# Designing a minibinder against a Streptomyces protein

The target is a putative restriction endonuclease domain-containing protein from Streptomyces.

Target sequence: MIPAPGAKHQRASSRLWHVLDAAAEAAGAPVEVLKTVNVVLPEGLFIPDIAVVDARTVDEDPVACEAEAVLLVVVVSSPASRRIDRLFKPPFYADGGIEHLWRLELEPVPALIVSQLENGRYMERTVAEEGRMTLIEKPFPVEADPAALVRRKR

Starting binder: QRRRIDDANEASELLDILESILSNESLTEEQKIAAVRDAMEYYIENSNSESFKRIFRRSEKEFLEQ

The predicted pose of the binder on its target:
Amino acid sequence: MIPAPGAKHQRASSRLWHVLDAAAEAAGAPVEVLKTVNVVLPEGLFIPDIAVVDARTVDEDPVACEAEAVLLVVVVSSPASRRIDRLFKPPFYADGGIEHLWRLELEPVPALIVSQLENGRYMERTVAEEGRMTLIEKPFPVEADPAALVRRKR
Amino acid sequence: QRRRIDDANEASELLDILESILSNESLTEEQKIAAVRDAMEYYIENSNSESFKRIFRRSEKEFLEQ
Repeated sequence: MIPAPGAKHQRASSRLWHVLDAAAEAAGAPVEVLKTVNVVLPEGLFIPDIAVVDARTVDEDPVACEAEAVLLVVVVSSPASRRIDRLFKPPFYADGGIEHLWRLELEPVPALIVSQLENGRYMERTVAEEGRMTLIEKPFPVEADPAALVRRKR
Repeated sequence: QRRRIDDANEASELLDILESILSNESLTEEQKIAAVRDAMEYYIENSNSESFKRIFRRSEKEFLEQ
């Protein structure tokens, strides 16, 4: 039994969703940015925190997105889930052929790990660290500062 | 007779178990490592899915080497 994500997790994922959605719009990318959608992988259904999906597939209103339609999955990690999210989940997304995988680590220091599928494995392309905007060019240009994703409102 | 574990939820089920073990603050790190190994070996030995076995054998190796 897995409890629902906490408020900090949901805040960060919602903010990253917004960043991705705005970036996709600005780039004219033909995608939809979805939260908590079922993705069909060879080993079963997985539910990433965010999935960037081919817009034509979304227009068909599927109950689950085929892996071939998914350009990017994002996993948002708490300290408790970090090892699972880093070691055990990525090979399943890779086996589904999903080109881009991002991991957002929230604590102790927020970081966005950006990886791309190469020869059946995800290779880190960049790590966006807190305190500055980092440009991520694929799957479309996205600027992100992990500090903004976790920033408290005072 | 052994139940065929064809695929549908065995990966997500094992991942849930592993997360439960690793988040259990009552366990020492050594106890967590042993429990993860035991759970993974059980699922790998009882799975009929070659991709499941291949993926988790690799992940198990990496986990134990850290």

Every structure and every effect on binding described here is predicted by computation, not measured.

## Where helices 1 and 3 meet the target

We begin with Ala11Ile/Phe63Leu. The binder's Ala11, in helix 1, rests against the target's Phe46 and Phe92, while Phe63, in helix 3, lies on the target's Leu87 and Phe88. The pair is predicted to be harmless but no improvement, so the starting design remains the incumbent, our best so far. Ile11 adds the target's Glu43 to its neighbors, while Leu63 lets go of Phe88. Perhaps gain and loss cancel.

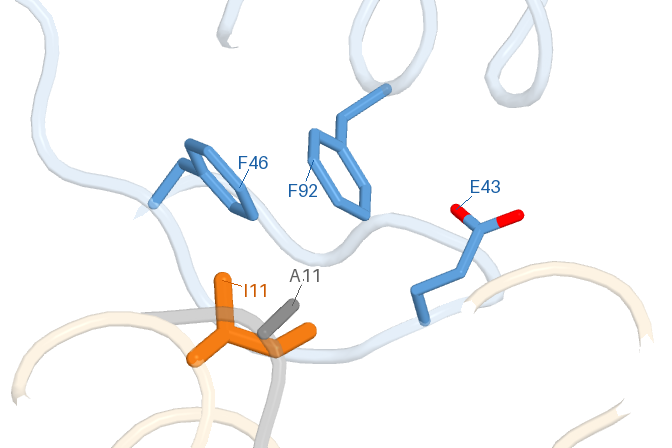
Ala11Ile beside the target's Glu43, Phe46 and Phe92, with the old side chain gray, the new one orange and target residues blue, as in all the close-ups. Throughout, dashed lines are the polar contacts of just the one model drawn; a bond that most other predictions lack is treated as absent in the text.

Next comes Asp7His/Ile55Met. Asp7 has no lasting partner, but Ile55, in helix 3, nestles among the target's Glu43, Pro91, Phe92 and Asp95. This variant is predicted to impair binding. His7 finds no partner either, and Met55 keeps all but Asp95. A flexible methionine may fill the site less snugly, though the histidine could share the blame.

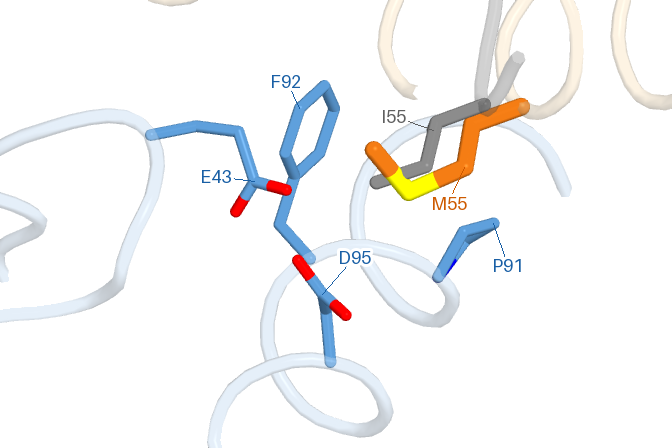
Ile55Met with the target's Glu43, Pro91, Phe92 and Asp95.

Ile55Thr/Phe63Tyr puts hydroxyl groups at two positions we have met, one facing the target's Pro91 and Phe92, the other its Leu87 and Phe88. The result is computed to be highly unfavorable, and the binder can no longer be placed reliably. Burying a hydroxyl without a hydrogen-bond partner is costly, and either swap might pay that price.

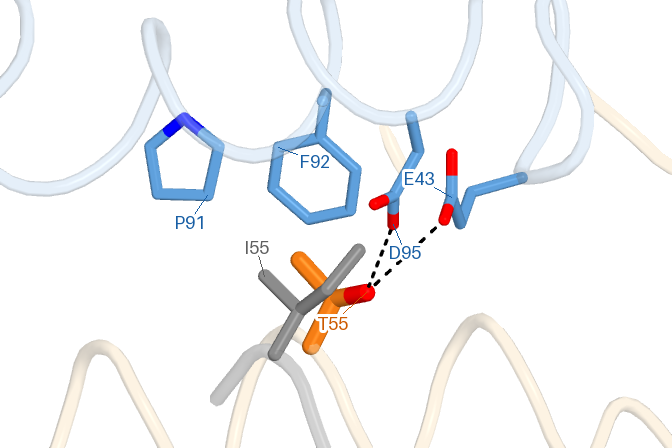
Ile55Thr among the target's Glu43, Pro91, Phe92 and Asp95.

In Asp16Val/Gln66Tyr, the outgoing aspartate touches the target's Ile2, and the glutamine, at the binder's very end, hydrogen-bonds to the target's Arg86. The variant is predicted to be harmful. Val16 still reaches Ile2, but Tyr66 makes no consistent contact, so the missing hydrogen bond is a plausible cause.

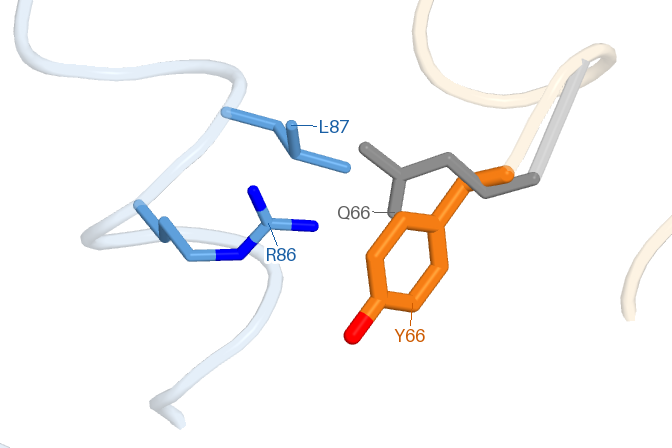
Gln66Tyr near the target's Arg86 and Leu87.

Now consider Leu18Pro/Leu22Ile, a turn apart in helix 1. Leu18 lies against the target's Ile84 and Phe88, and Leu22 against its Arg83 and Ile84. These swaps are predicted to impair binding severely, leaving no trustworthy bound structure. Proline is the natural suspect, since it cannot donate the backbone hydrogen bond a helix needs.

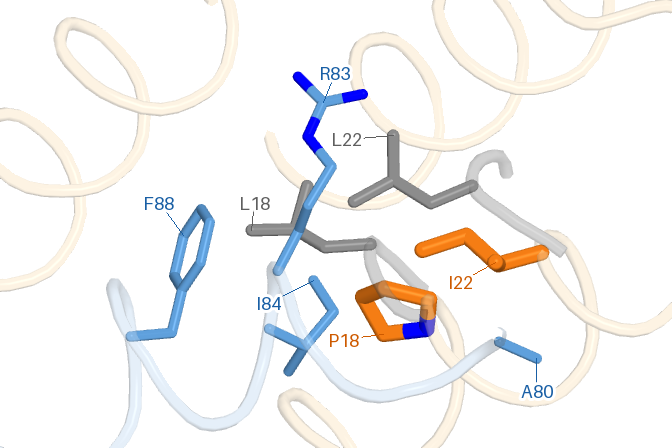
Leu18Pro and Leu22Ile facing the target's Ala80, Arg83, Ile84 and Phe88.

Back on helix 3, Ser51His/Ile55Tyr replaces a serine hydrogen-bonded to the target's Glu43, along with the isoleucine by its Pro91 and Phe92. The combination is predicted to be very harmful. How it would sit is uncertain, so we can only guess that the serine's bond is missed or that tyrosine's hydroxyl is poorly accommodated.

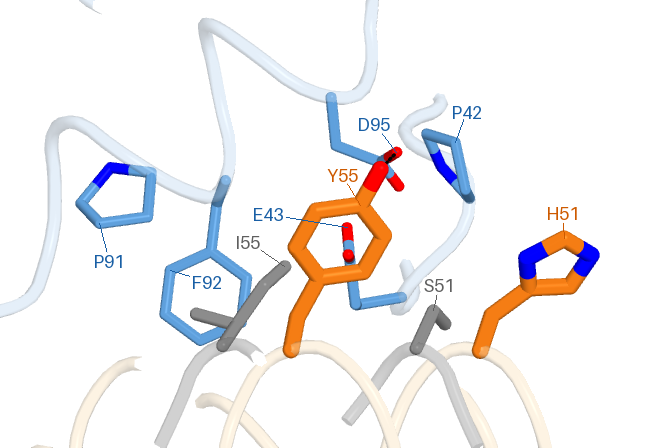
Ser51His and Ile55Tyr with the target's Pro42, Glu43, Pro91, Phe92 and Asp95.

Ala11Ser/Leu18Lys brings polar groups to helix 1, where the alanine meets the target's Phe46 and Phe92 and the leucine covers its Ile84 and Phe88. This is computed to be strongly unfavorable, and no dependable arrangement emerges. A charged lysine on such an oily surface would be expensive, and the serine may add to the cost.

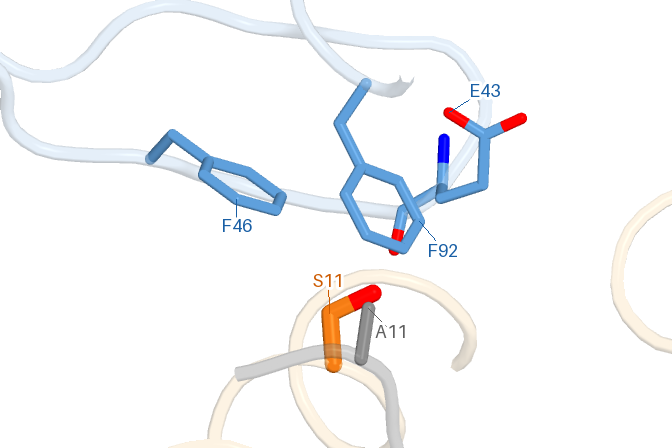
Ala11Ser, with the variant laid onto the incumbent's pose, beside the target's Glu43, Phe46 and Phe92.

Ala11Leu/Glu19Ala enlarges that same alanine and trims a glutamate that only brushes the target's Ile2, Ala80, Ser81 and Ile84. We get a variant predicted to impair binding greatly, with its placement in doubt. Isoleucine was tolerated at 11, so size alone is a poor explanation. Leucine's shape may be awkward, or Glu19 may matter more than its contacts suggest.

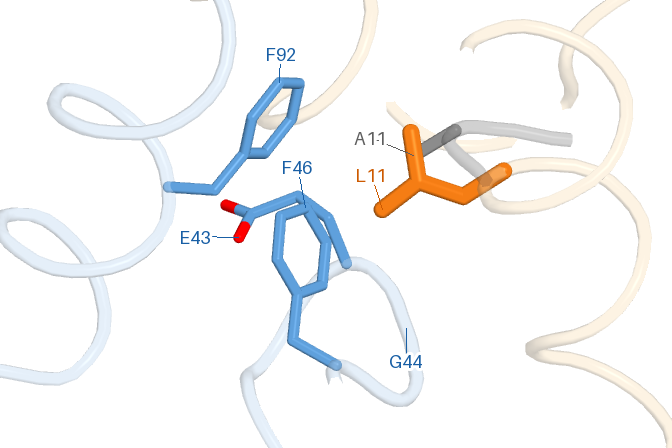
Ala11Leu near the target's Glu43, Gly44, Phe46 and Phe92.

## Helix 3 along the target's Leu87

Take Ser59Gly/Phe63Leu. The binder's Ser59 hydrogen-bonds to the backbone of the target's Leu87 and leans on Phe88, and Phe63 covers both of those residues. The variant is predicted to improve binding, and it becomes the incumbent.

Gly59 only grazes Leu87 and Phe88, Leu63 lies against the target's Arg83 and Leu87, and the binder's Ile55 slips away from Asp95. Phe63Leu brought no gain alongside Ala11Ile, which hints at a role for glycine, although neither swap is tested alone. Removing a side chain may let the helix settle more comfortably, even at the cost of a hydrogen bond.

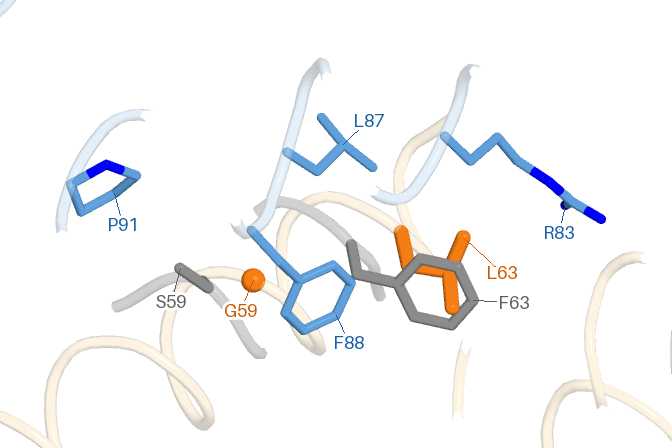
Ser59Gly and Phe63Leu with the target's Arg83, Leu87, Phe88 and Pro91.

On this new background we try Glu60Phe/Leu63Trp. Glu60 skims the target's Phe88, and Leu63 has the Arg83 and Leu87 contacts we just saw. The change is computed to be neutral, and the incumbent stays. The rings reach only the partners their predecessors had, while the binder's Phe-facing Leu15 loses the target's Phe92 and its Ser23 loses Ala80. Extra bulk here seems to buy little.

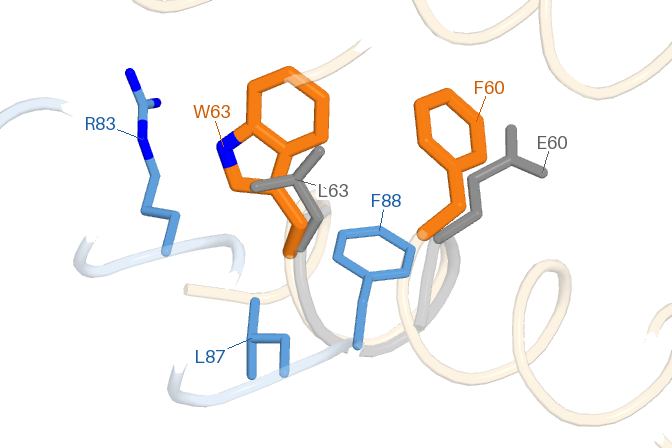
Glu60Phe and Leu63Trp beside the target's Arg83, Leu87 and Phe88.

## Helix 1 over the target's Ile84 and Phe88

Ala8His/Leu18Val changes an alanine lightly touching the target's Gly44 and Leu45, and the leucine on its Ile84 and Phe88. A large penalty follows: the pair is predicted to be very harmful. His8 has no regular partner, Val18 keeps both of leucine's, and the binder's Leu22 loses Ile84. Valine is shorter and less comfortable in a helix, so it may loosen this stretch, but histidine cannot be excused.

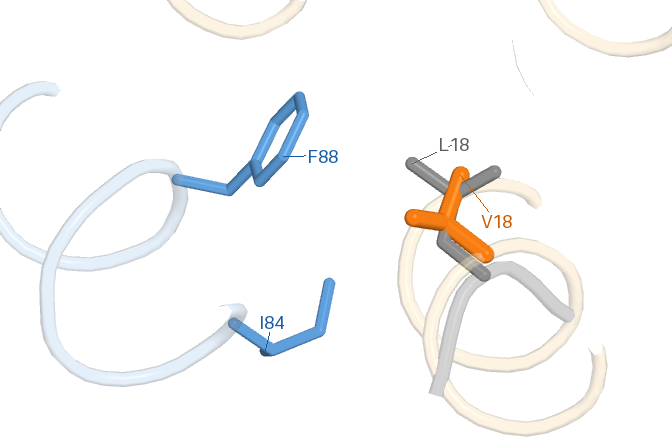
Leu18Val against the target's Ile84 and Phe88.

With Leu15Phe/Leu18Tyr, both side chains become aromatic. Leu15 touches the target's Phe46, Phe88 and Phe92, next to Leu18 on Ile84 and Phe88. The outcome is computed to be highly unfavorable. Phe15 gives up Phe46 but adds the target's Ile84 and Lys89, and Tyr18 retains leucine's partners. The binder's Arg4 and Ala8 even gain hydrogen bonds to the target's backbone at Leu41 and Glu43. These contacts do not explain the setback, though crowding at 18 is conceivable.

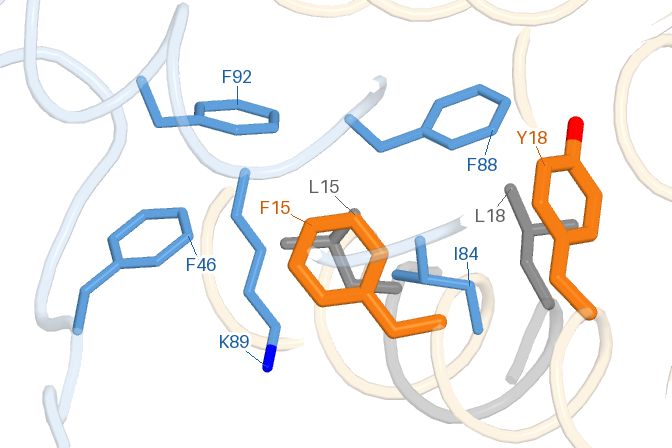
Leu15Phe and Leu18Tyr with the target's Phe46, Ile84, Phe88, Lys89 and Phe92.

## The polar rim

Glu29Asp/Ser51Arg alters two polar links: the salt bridge from Glu29, in helix 2, to the target's Arg83, and the hydrogen bond from Ser51 to its Glu43. The variant is predicted to impair binding. Asp29 loses the bridge, presumably because it is too short, and the binder's Leu22 also leaves Arg83. Arg51 trades Glu43 for a salt bridge with the target's Asp95, which apparently does not make up the difference.

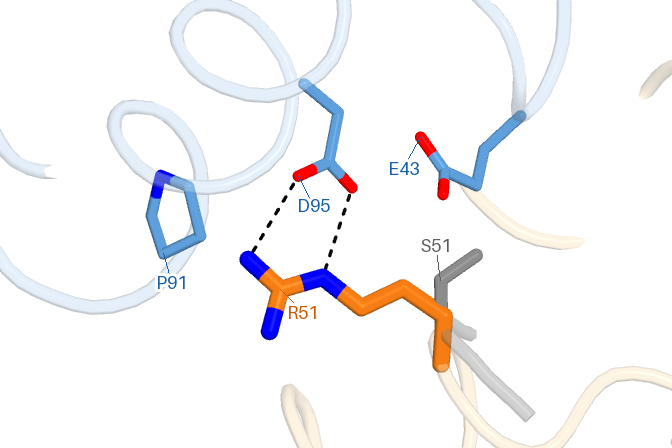
Ser51Arg near the target's Glu43, Pro91 and Asp95.

Glu29Asp/Phe52Tyr shortens that bridging glutamate again, this time adding a hydroxyl to a helix 3 ring that just reaches the target's Glu43. Together they are predicted to be severely harmful. Asp29 again misses Arg83, and Tyr52 only skirts the target's Glu43 and Phe92. The repeated loss suggests that the bridge matters, but these contacts do not tell us why this pairing costs more.

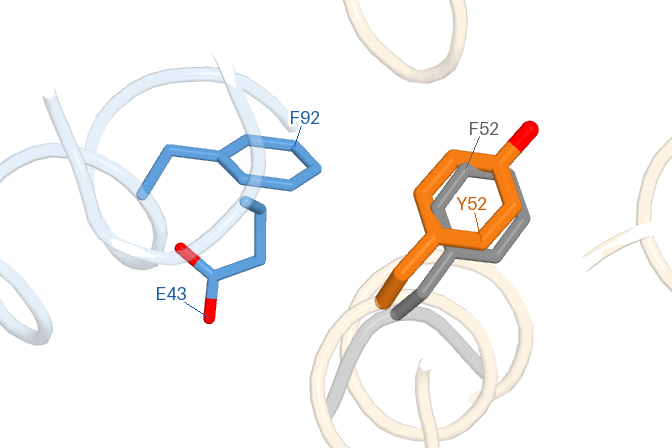
Phe52Tyr beside the target's Glu43 and Phe92.

Then we have Glu19Asp/Leu63Lys. In the incumbent, Glu19 rests on the target's Ser81, and Leu63 on its Arg83 and Leu87. This variant is computed to be strongly unfavorable and yields no credible docking arrangement. Lysine would bring positive charge close to Arg83, while aspartate shortens the reach from 19 and favors helices less. Either could be responsible.

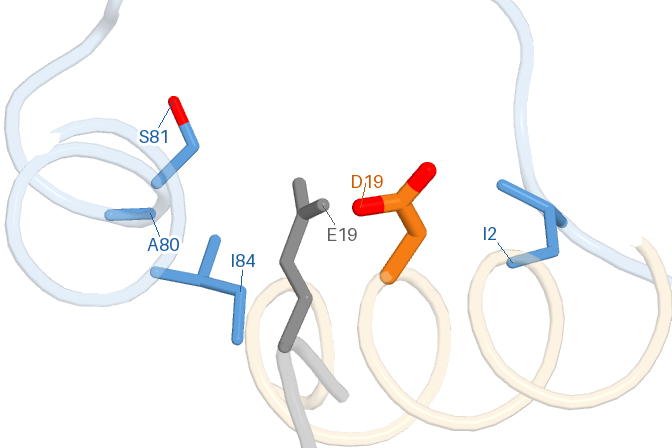
Glu19Asp with the target's Ile2, Ala80, Ser81 and Ile84.

## The hydrophobic face, from the target's Ile84 to Phe92

Ile55Val/Leu63Asp trims the isoleucine on the target's Pro91 and Phe92 and puts an acid in place of the leucine by its Arg83 and Leu87. The swaps are predicted to impair binding drastically, and the bound position becomes uncertain. Both charges have now fared badly at 63, each with another swap, suggesting that Leu87 prefers a nonpolar neighbor. Valine may also underfill its site.

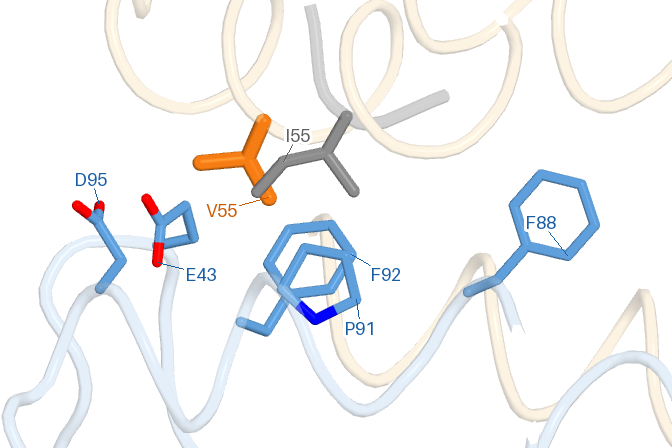
Ile55Val among the target's Glu43, Phe88, Pro91, Phe92 and Asp95.

Leu15Phe/Leu22Phe enlarges the leucine on the target's Phe46, Phe88 and Phe92, and the one on its Arg83 and Ile84. This pair is predicted to be helpful, and it takes over as the incumbent.

Phe15 keeps its old partners and adds the target's Ile84 and Lys89, while Phe22 stays on Arg83 and Ile84. The binder's Asp7 now meets the target's Glu43, and Ala8 touches Phe46 and forms a backbone-to-backbone hydrogen bond with Glu43. In exchange, the binder's Ala11, Asp16 and Glu19 release Phe46, Ile2 and Ser81, respectively. The rings probably cover the hydrophobic surface more fully, though we cannot divide the credit. Phe15's success here also casts suspicion on Tyr18 in the earlier pairing.

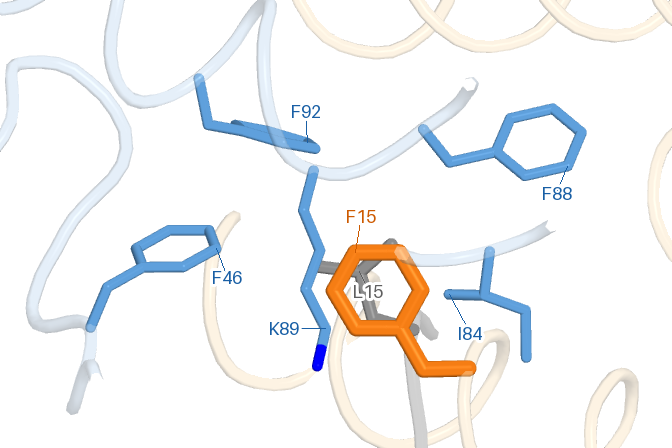
Leu15Phe with the target's Phe46, Ile84, Phe88, Lys89 and Phe92.

From there we try Glu19His/Ile55Phe. Glu19 now lies against the target's Ala80, and Ile55 still sits on its Pro91 and Phe92. The variant is predicted to be very harmful, with no well-defined bound structure. Lacking contacts to inspect, we cannot assign the loss from this variant alone.

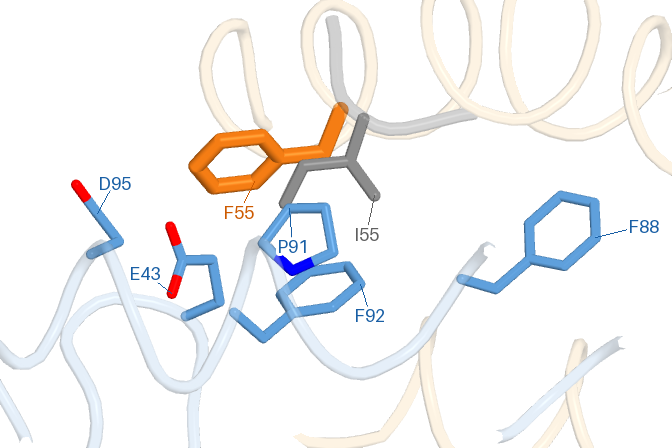
Glu19His's partner swap, Ile55Phe, near the target's Glu43, Phe88, Pro91, Phe92 and Asp95.

Ser23Ala/Ile55Phe pairs the same swap over the target's Pro91 and Phe92 with one at a helix 1 serine that grazes its Ala80. This is predicted to be harmless, without a gain, and the incumbent stands. Ala23 remains marginal, and Phe55 adds the target's Asp95 while the binder's Arg54 loses its salt bridge there. The binder's Glu19 picks up Ser81 and Ile84. Since phenylalanine can fit at 55, His19 looks the likelier cause of the previous loss.

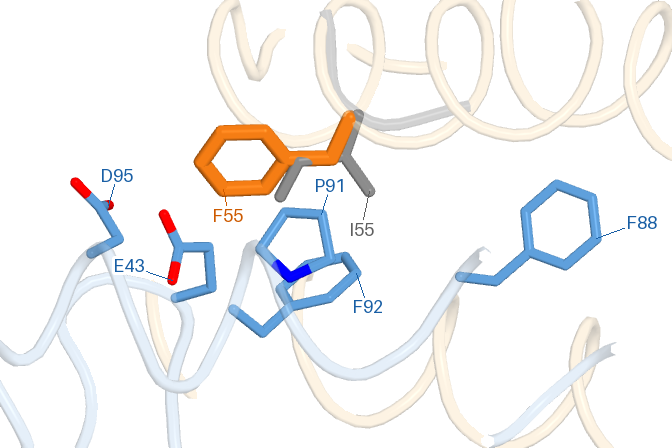
Ile55Phe with the target's Glu43, Phe88, Pro91, Phe92 and Asp95.

## What the target wants

The best design carries Leu15Phe/Leu22Phe/Ser59Gly/Phe63Leu. It is predicted to bind far better than the start, and its interface is modelled with confidence.

Final binder: QRRRIDDANEASELFDILESIFSNESLTEEQKIAAVRDAMEYYIENSNSESFKRIFRRGEKELLEQ

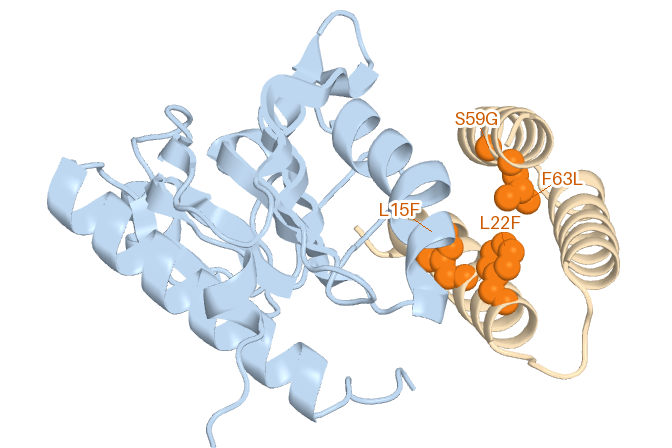
The whole final complex, with the target pale blue, the binder pale orange and the side chains that differ from the start as orange spheres.

The predictions favor nonpolar cover for the target's Phe46, Ile84, Leu87, Phe88, Pro91 and Phe92. On the binder, that means phenylalanines at 15 and 22 flanking Leu18, supported by Met40 and Phe56 against the target's Phe88. Binder position 55 suits isoleucine or phenylalanine, and 63 suits leucine or tolerates tryptophan. Small residues serve at 8, 11 and 59, although isoleucine is tolerated at 11.

At the rim, the favored design pairs the binder's Glu29, Arg54 and Glu62 with the target's Arg83, Asp95 and Arg121. The binder's Ser51 and the backbone of Ala8 hydrogen-bond to the target's Glu43, and Gln66 to its Arg86.

Because swaps always came in pairs, the warnings are inferences. The predictions discourage replacing the binder's Leu18 or Glu19, shortening Glu29, placing a charge at 63, or making 55 smaller or polar. They favor a well-fitted hydrophobic face over simply adding bulk or contacts.